The target is an anti-sigma factor antagonist from Cytophagales: MVEISTKEEADYCLIEVNGEVDASSSIELDDAIKAALEKKLNLLIDLQKLDYISSAGLGVFISYLEEFKENERKMILFGLQPKVREVFEILGLQHIIKMVDTKSEGIDAV

The starting design is a helical minibinder of 87 residues: MEEYSPILLESLEEIFAFRKITSSEGREKFRRYIDELFRLFDRILDIALKVKDNGDESAEEEVNRLFEELKKEHEEFIKEVKKEERQ

The site is a largely helical surface of the target. Binder helix 1 lays Leu8, Leu9 and Leu12 across a nonpolar patch that includes target Leu58, Ile62, Leu91 and Leu93, while binder Phe16 covers target Ala56, Gly59, Val60 and Ser63. Helix 2 meets target Ser55 through Phe38, Phe41 and Asp42, and target Leu91 and Ile90 through Leu45 and Leu49. All structures and effects on binding described here are computed estimates, presumably reasonable but not measured.

## Step 1: A48M

Relative to the starting design, A48M is predicted to benefit binding. Binder Ala48, on helix 2, only grazes target Ile90, whereas the longer methionine rests against it, probably burying more nonpolar surface. Binder Ser5 also gains a hydrogen bond to the backbone of target Ile90, and binder Leu9 takes over from Leu12 against target Ile62. This variant becomes the parent sequence, on which further mutations are made.

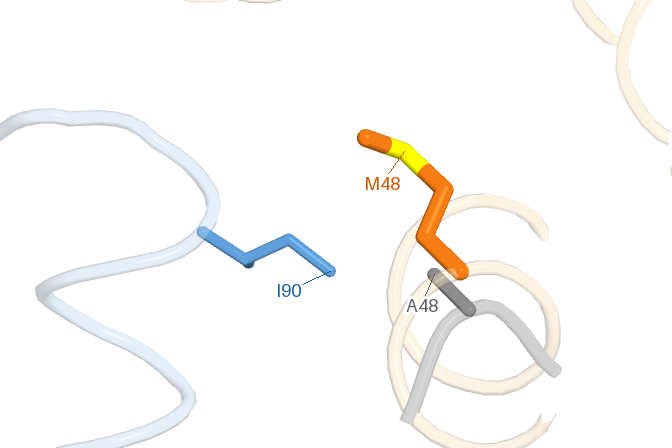
A48M, with the old side chain in gray, the new one in orange and target Ile90 in blue. Each close-up shows one of several predicted models, with close polar atoms joined by dashes; the text counts only contacts that most of the models share.

## Step 2: K20R and F38G

Together, K20R and F38G seem to hurt predicted binding. On helix 1, Arg20 keeps the lysine's salt bridge to target Glu67 and adds packing against target Ser63 and Tyr64. On helix 2, glycine removes the ring covering target Ser55 and Ala56, offering only a backbone hydrogen bond. That loss may outweigh the arginine's gains, and the parent sequence is kept.

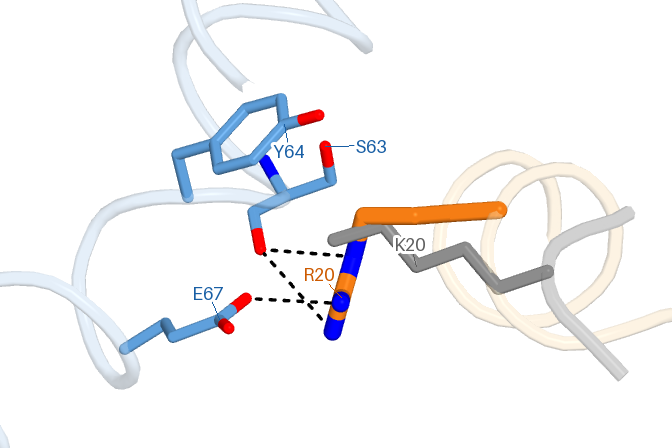
K20R beside target Ser63, Tyr64 and Glu67.

## Step 3: L9I and D42S

With L9I and D42S, the modelled grip on the target loosens sharply. In the parent sequence, Leu9 touches target Ile62 and Leu93, and Asp42 hydrogen-bonds to both the backbone and side chain of target Ser55. The variant cannot be placed reliably. A short, neutral serine may be unable to replace the carboxylate, although neither mutation is tested alone.

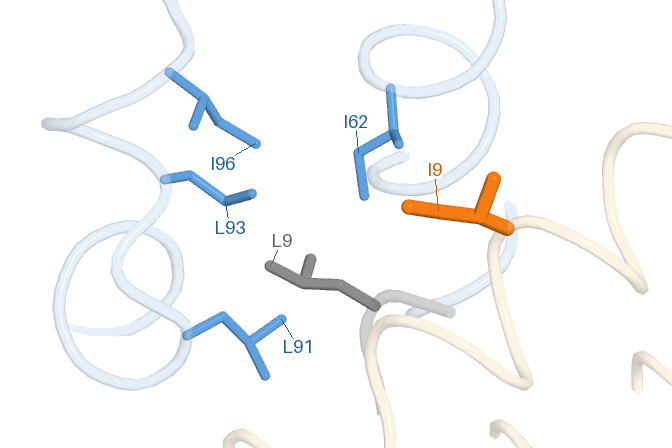
L9I, overlaid on the parent's pose, with target Ile62, Leu91, Leu93 and Ile96.

## Step 4: K52Y

Engineered into the parent sequence, K52Y loosens predicted binding. Binder Lys52, on helix 2, only brushes target Glu86 and Glu89, yet with tyrosine the binding position becomes uncertain. Charges attract without close packing, so losing a positive charge near these glutamates is one possible cause.

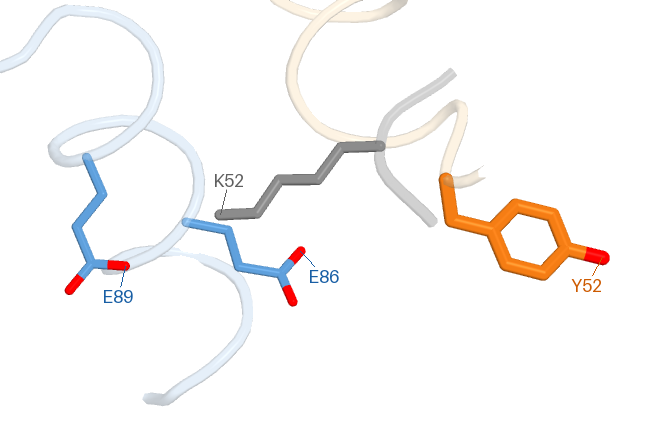
K52Y, overlaid on the parent's pose, near target Glu86 and Glu89.

## Step 5: L12Q and E13W

The pair L12Q and E13W is a predicted regression from the parent sequence. On helix 1, Leu12 lies against target Ser55 and Gly59, and Glu13 against target Ile62. The variant docks differently, and neither new residue holds a steady contact. A polar amide may be a poor substitute for leucine on this mostly nonpolar surface.

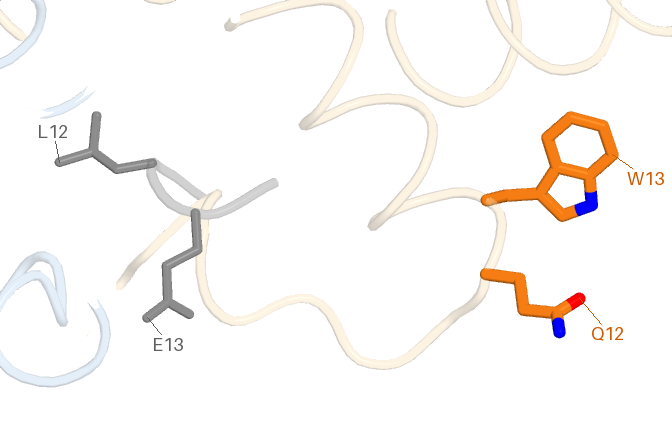
L12Q and E13W, with the old binder overlaid on the new pose and no target residue close enough to draw.

## Step 6: R19E and F41M

R19E and F41M in the binder greatly weaken computed binding. Arg19, on helix 1, sits at the fringe of target Ser26 and Ile27, and Phe41, on helix 2, meets target Ser55. No dependable complex emerges for the variant. These modest contacts do not explain so large a loss, though the charge reversal may contribute.

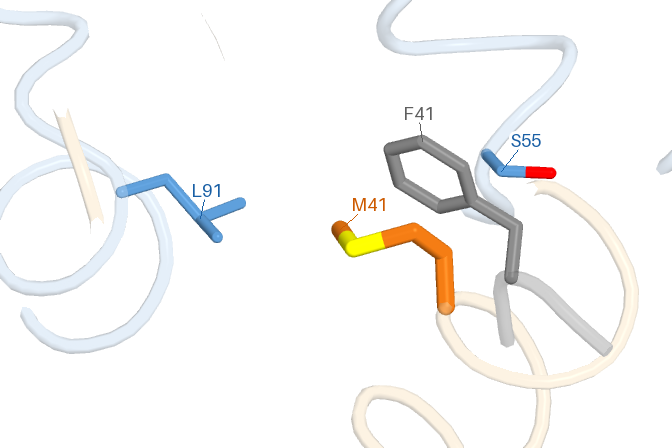
F41M with target Ser55 and Leu91.

## Step 7: S5K, F16P and L45Q

Relative to the parent sequence, S5K, F16P and L45Q are expected to be highly detrimental to binding. Binder Ser5 and Leu45 both touch target Leu91, and binder Phe16 covers the surface around target Gly59. The variant has no reliable placement, and each mutation is suspect: lysine adds bulk and charge, proline disrupts helices, and glutamine brings polarity to a nonpolar contact.

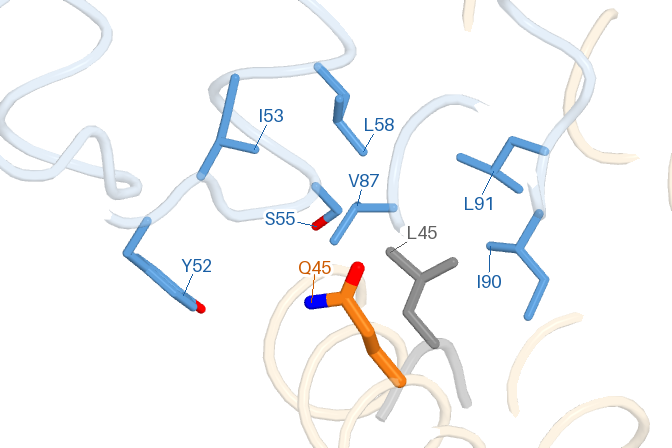
L45Q, overlaid on the parent's pose, among target residues including Leu58, Val87, Ile90 and Leu91.

## Step 8: E13D and F41K

E13D with F41K seems to hurt predicted binding badly. Aspartate shortens the binder side chain that reaches target Ile62, while lysine puts a charge where a ring lay against target Ser55. The variant's docking is uncertain, so the cost of partly burying that charge is only a possible explanation.

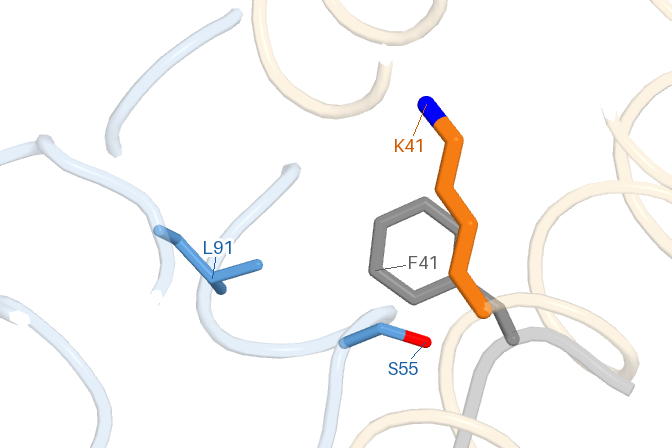
F41K with target Ser55 and Leu91.

## Step 9: L45E and M48V

The computed grip of the variant carrying L45E and M48V loosens greatly. Binder Leu45 and Met48 cover target Leu91 and Ile90, respectively, and without them no convincing arrangement is found. Glutamate is probably costly to strip of water beside a leucine, and valine lacks methionine's reach.

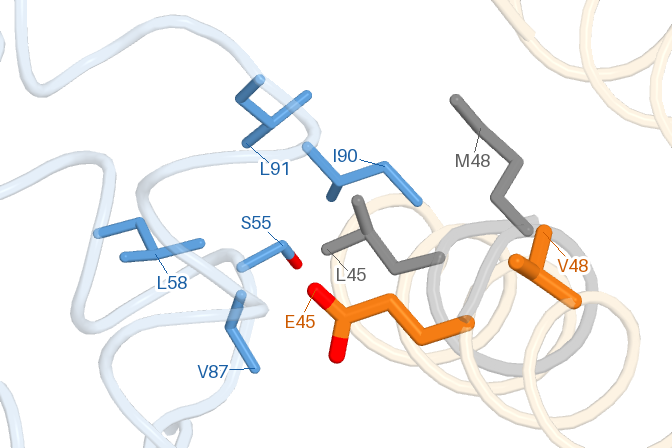
L45E and M48V, overlaid on the parent's pose, facing target Leu58, Val87, Ile90 and Leu91.

## Step 10: L8R, L12H and F16I

Built into the parent sequence, L8R, L12H and F16I loosen predicted binding severely. The original residues form a nonpolar stripe along helix 1, running across target Leu91, Ser55, Gly59 and Val60. The variant cannot be positioned with confidence, plausibly because much of that stripe is now charged or polar.

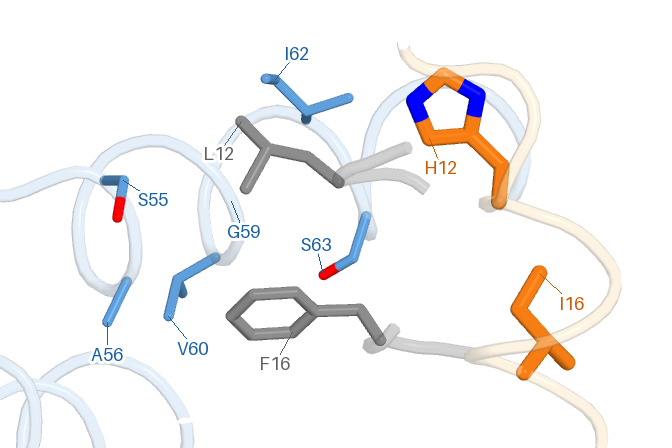
F16I and L12H, overlaid on the parent's pose, with target Ser55, Gly59, Val60 and Ile62.

## Step 11: L9V and L45I

L9V with L45I is a predicted improvement on the parent sequence. Binder Val9 keeps the contact with target Ile62 but gives up target Leu93, and binder Ile45 meets target Leu91 as leucine did. Both remain nonpolar and may simply fit better, but the contacts do not explain the gain. Both mutations are carried forward.

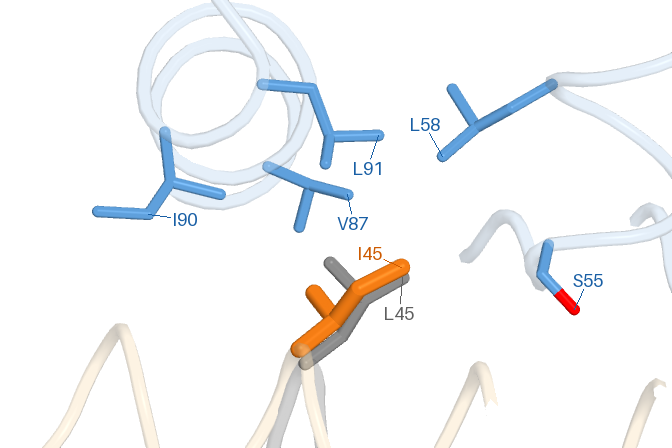
L45I among target Ser55, Leu58, Val87, Ile90 and Leu91.

## Step 12: E13Q and F38W

E13Q and F38W weaken modelled binding to the target. Binder Gln13 still touches target Ile62. Binder Trp38 retains the backbone hydrogen bond to target Ser55 and the contact with target Ala56, and also leans on that serine. Nothing in these contacts accounts for the decline, although the indole may be too bulky.

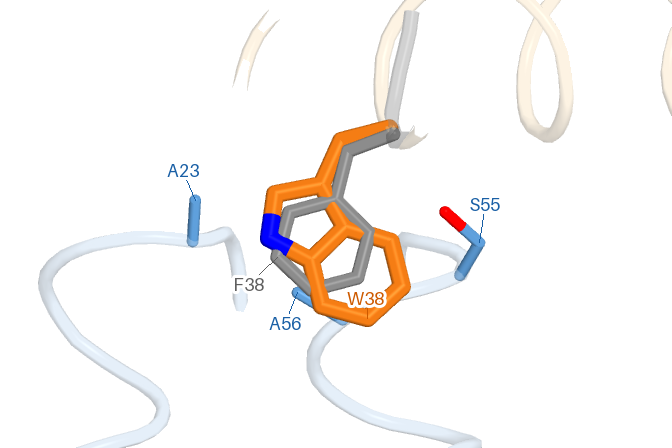
F38W with target Ala23, Ser55 and Ala56.

## Step 13: D35F

Relative to the parent sequence, D35F is predicted to be strongly detrimental. Asp35, on binder helix 2, has no lasting contact with the target, yet the phenylalanine variant lacks a well-defined binding position. The contacts offer no explanation, and the effect may be indirect, through the binder's own structure or charge.

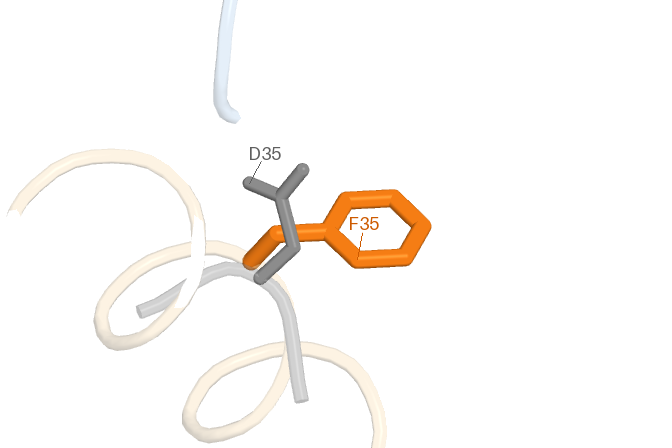
D35F, overlaid on the parent's pose, with no target residue close enough to draw.

## Step 14: E13H and F16M

E13H and F16M seem to help predicted binding. Binder His13 keeps the contact with target Ile62, and binder Met16 stays on target Gly59, Val60 and Ser63 while releasing Ala56. Nearby, binder Arg19 gains a hydrogen bond to target Ser26 and a salt bridge to target Asp30. The pair may let helix 1 settle within reach of these polar partners, and both join the parent sequence.

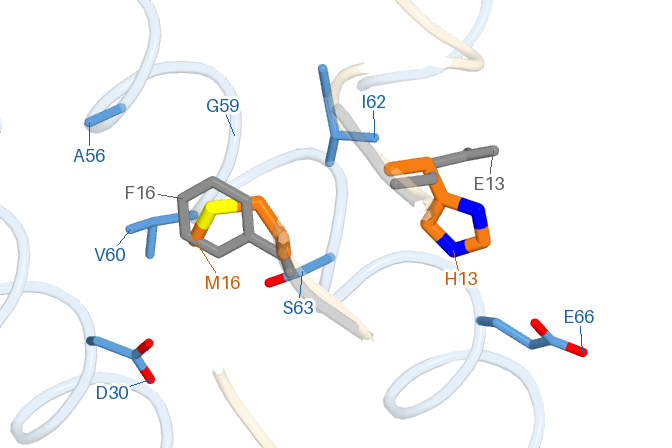
F16M and E13H with target Asp30, Gly59, Val60, Ile62 and Ser63.

## Step 15: L12M and F38G

With L12M and F38G, the predicted grip on the target loosens. Binder Met12 keeps leucine's contact with target Ile62 but loses target Ser55. Binder Gly38 retains its backbone hydrogen bond but no longer covers target Ser55 and Ala56, and binder Arg19 loses both polar links. As in step 2, removing the ring is a plausible cause, though again it is not isolated.

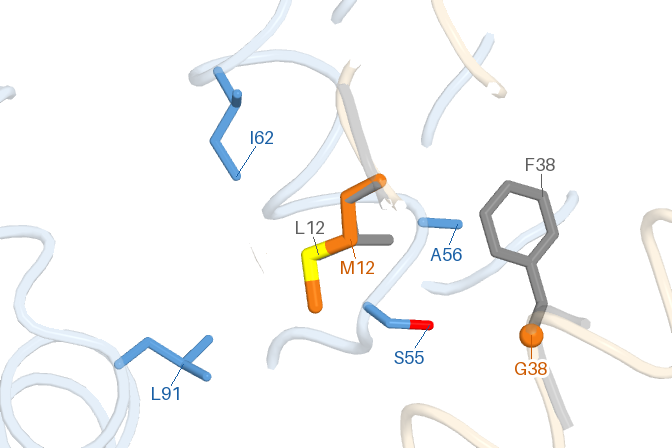
L12M and F38G with target Ser55, Ala56, Ile62 and Leu91.

## Step 16: K20H, F38Y and F41A

Engineered into the parent sequence, K20H, F38Y and F41A tighten predicted binding. Binder His20 stays against target Tyr64 and trades lysine's bonds to target Ser63 and Glu67 for a hydrogen bond to target Asp30, which loses its salt bridge with binder Arg19. Binder Tyr38 preserves the ring's contacts, binder Ala41 scarcely reaches target Ser55, and binder His13 gains target Ser63. A large residue at position 41 thus appears dispensable here. No single mutation can be credited, and all three are carried forward.

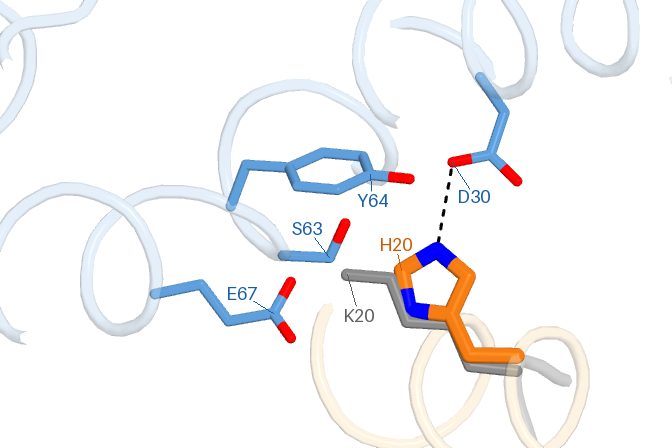
K20H with target Asp30, Ser63, Tyr64 and Glu67.

## Step 17: D35F, E76K and K83A

D35F, E76K and K83A together are a large regression in computed binding. None of these binder positions, the latter two on helix 3, holds a target contact before or after. Even so, binder Arg19 and His20 lose their hydrogen bonds, and Arg19 pairs with target Glu67 instead. Step 13 suggests that D35F alone could be responsible.

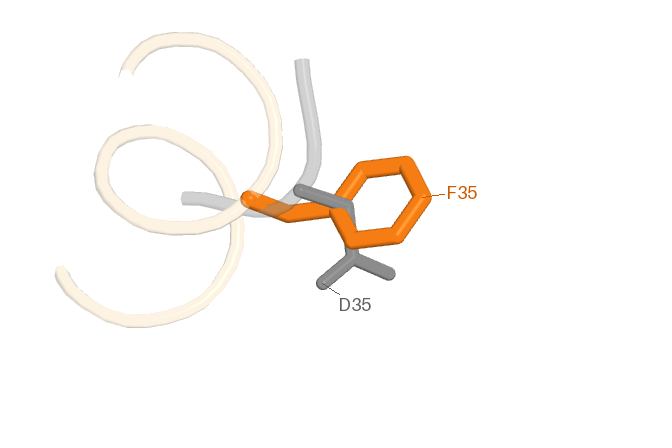
D35F, with no target residue near enough to show.

## Step 18: S5A, L12R and M16L

S5A, L12R and M16L in the binder greatly weaken predicted binding. Arg12 leaves leucine's place against target Ser55 and Ile62 to form a salt bridge with target Glu66, and the binder shifts. Binder Ala5 lacks the hydroxyl for bonding to target Ile90, and binder Leu16 only skims target Ser63. The new ion pair apparently cannot repay the lost packing and hydrogen bonds.

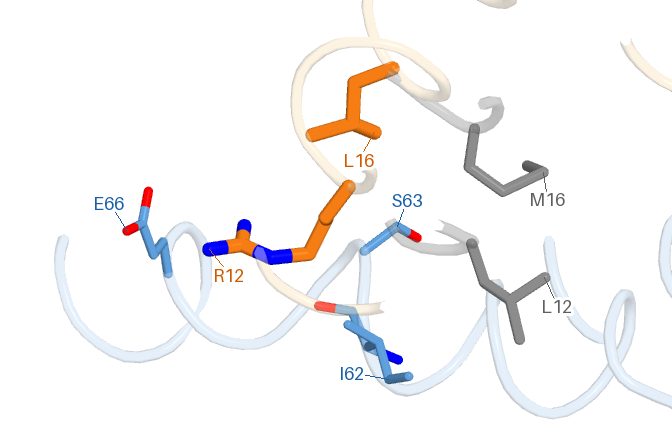
L12R and M16L, with the old binder overlaid on the new pose, beside target Ile62, Ser63 and Glu66.

## Step 19: L12Q and K52L

Relative to the parent sequence, L12Q with K52L is expected to be very detrimental to binding. Binder Leu12 rests on target Ser55 and Ile62, and binder Lys52 now lies against target Ile90. The variant has no trustworthy placement. It probably combines the liabilities suggested by steps 4 and 5, a lost positive charge and a polar group on a nonpolar patch.

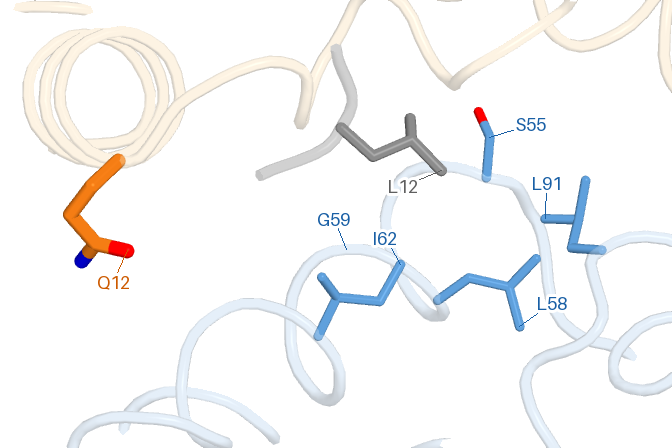
L12Q, overlaid on the parent's pose, with target Ser55, Leu58, Gly59, Ile62 and Leu91.

## The final design

The best design is that of step 16, which carries L9V, E13H, F16M, K20H, F38Y, F41A, L45I and A48M. Its interface is modelled with confidence, and it is predicted to bind far better than the starting design.

Its sequence is: MEEYSPILVESLHEIMAFRHITSSEGREKFRRYIDELYRLADRIIDIMLKVKDNGDESAEEEVNRLFEELKKEHEEFIKEVKKEERQ

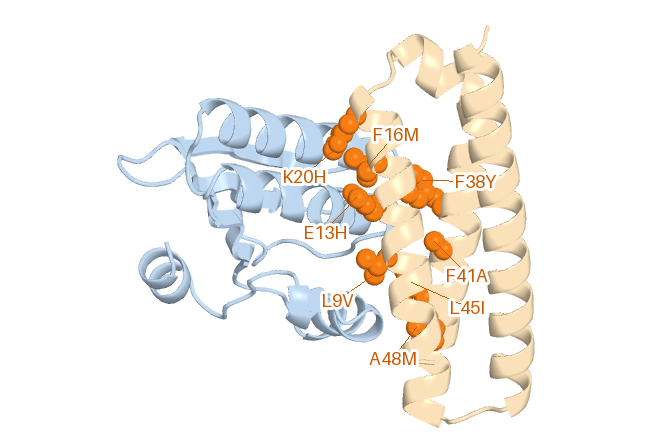
The final complex, with the target in pale blue, the binder in pale orange and side chains that differ from the start as orange spheres.

Against this target, the predictions favor a nonpolar face on two helices, supported by hydrogen bonds. On binder helix 1, they favor Val9 and Leu12 against target Ile62, and a flexible Met16 over target Gly59 and Val60. Target Ile90 and Leu91 are best covered by the binder's nonpolar Leu8, Ile45, Met48 and Leu49, with Met48 the only gain shown by a lone mutation. Around target Ser55, they favor a single aromatic ring at binder position 38 and a hydrogen-bonding aspartate at 42, while alanine suffices at 41. At the rim, binder Ser5, Arg19 and His20 supply hydrogen bonds, and binder His13 adds packing.

The predictions disfavor phenylalanine in place of binder Asp35 and the loss of binder Lys52. With less certainty, since these mutations come in combinations, they also argue against polar or charged residues at binder positions 8, 12 and 45, proline at 16, glycine or tryptophan at 38, and serine at 42.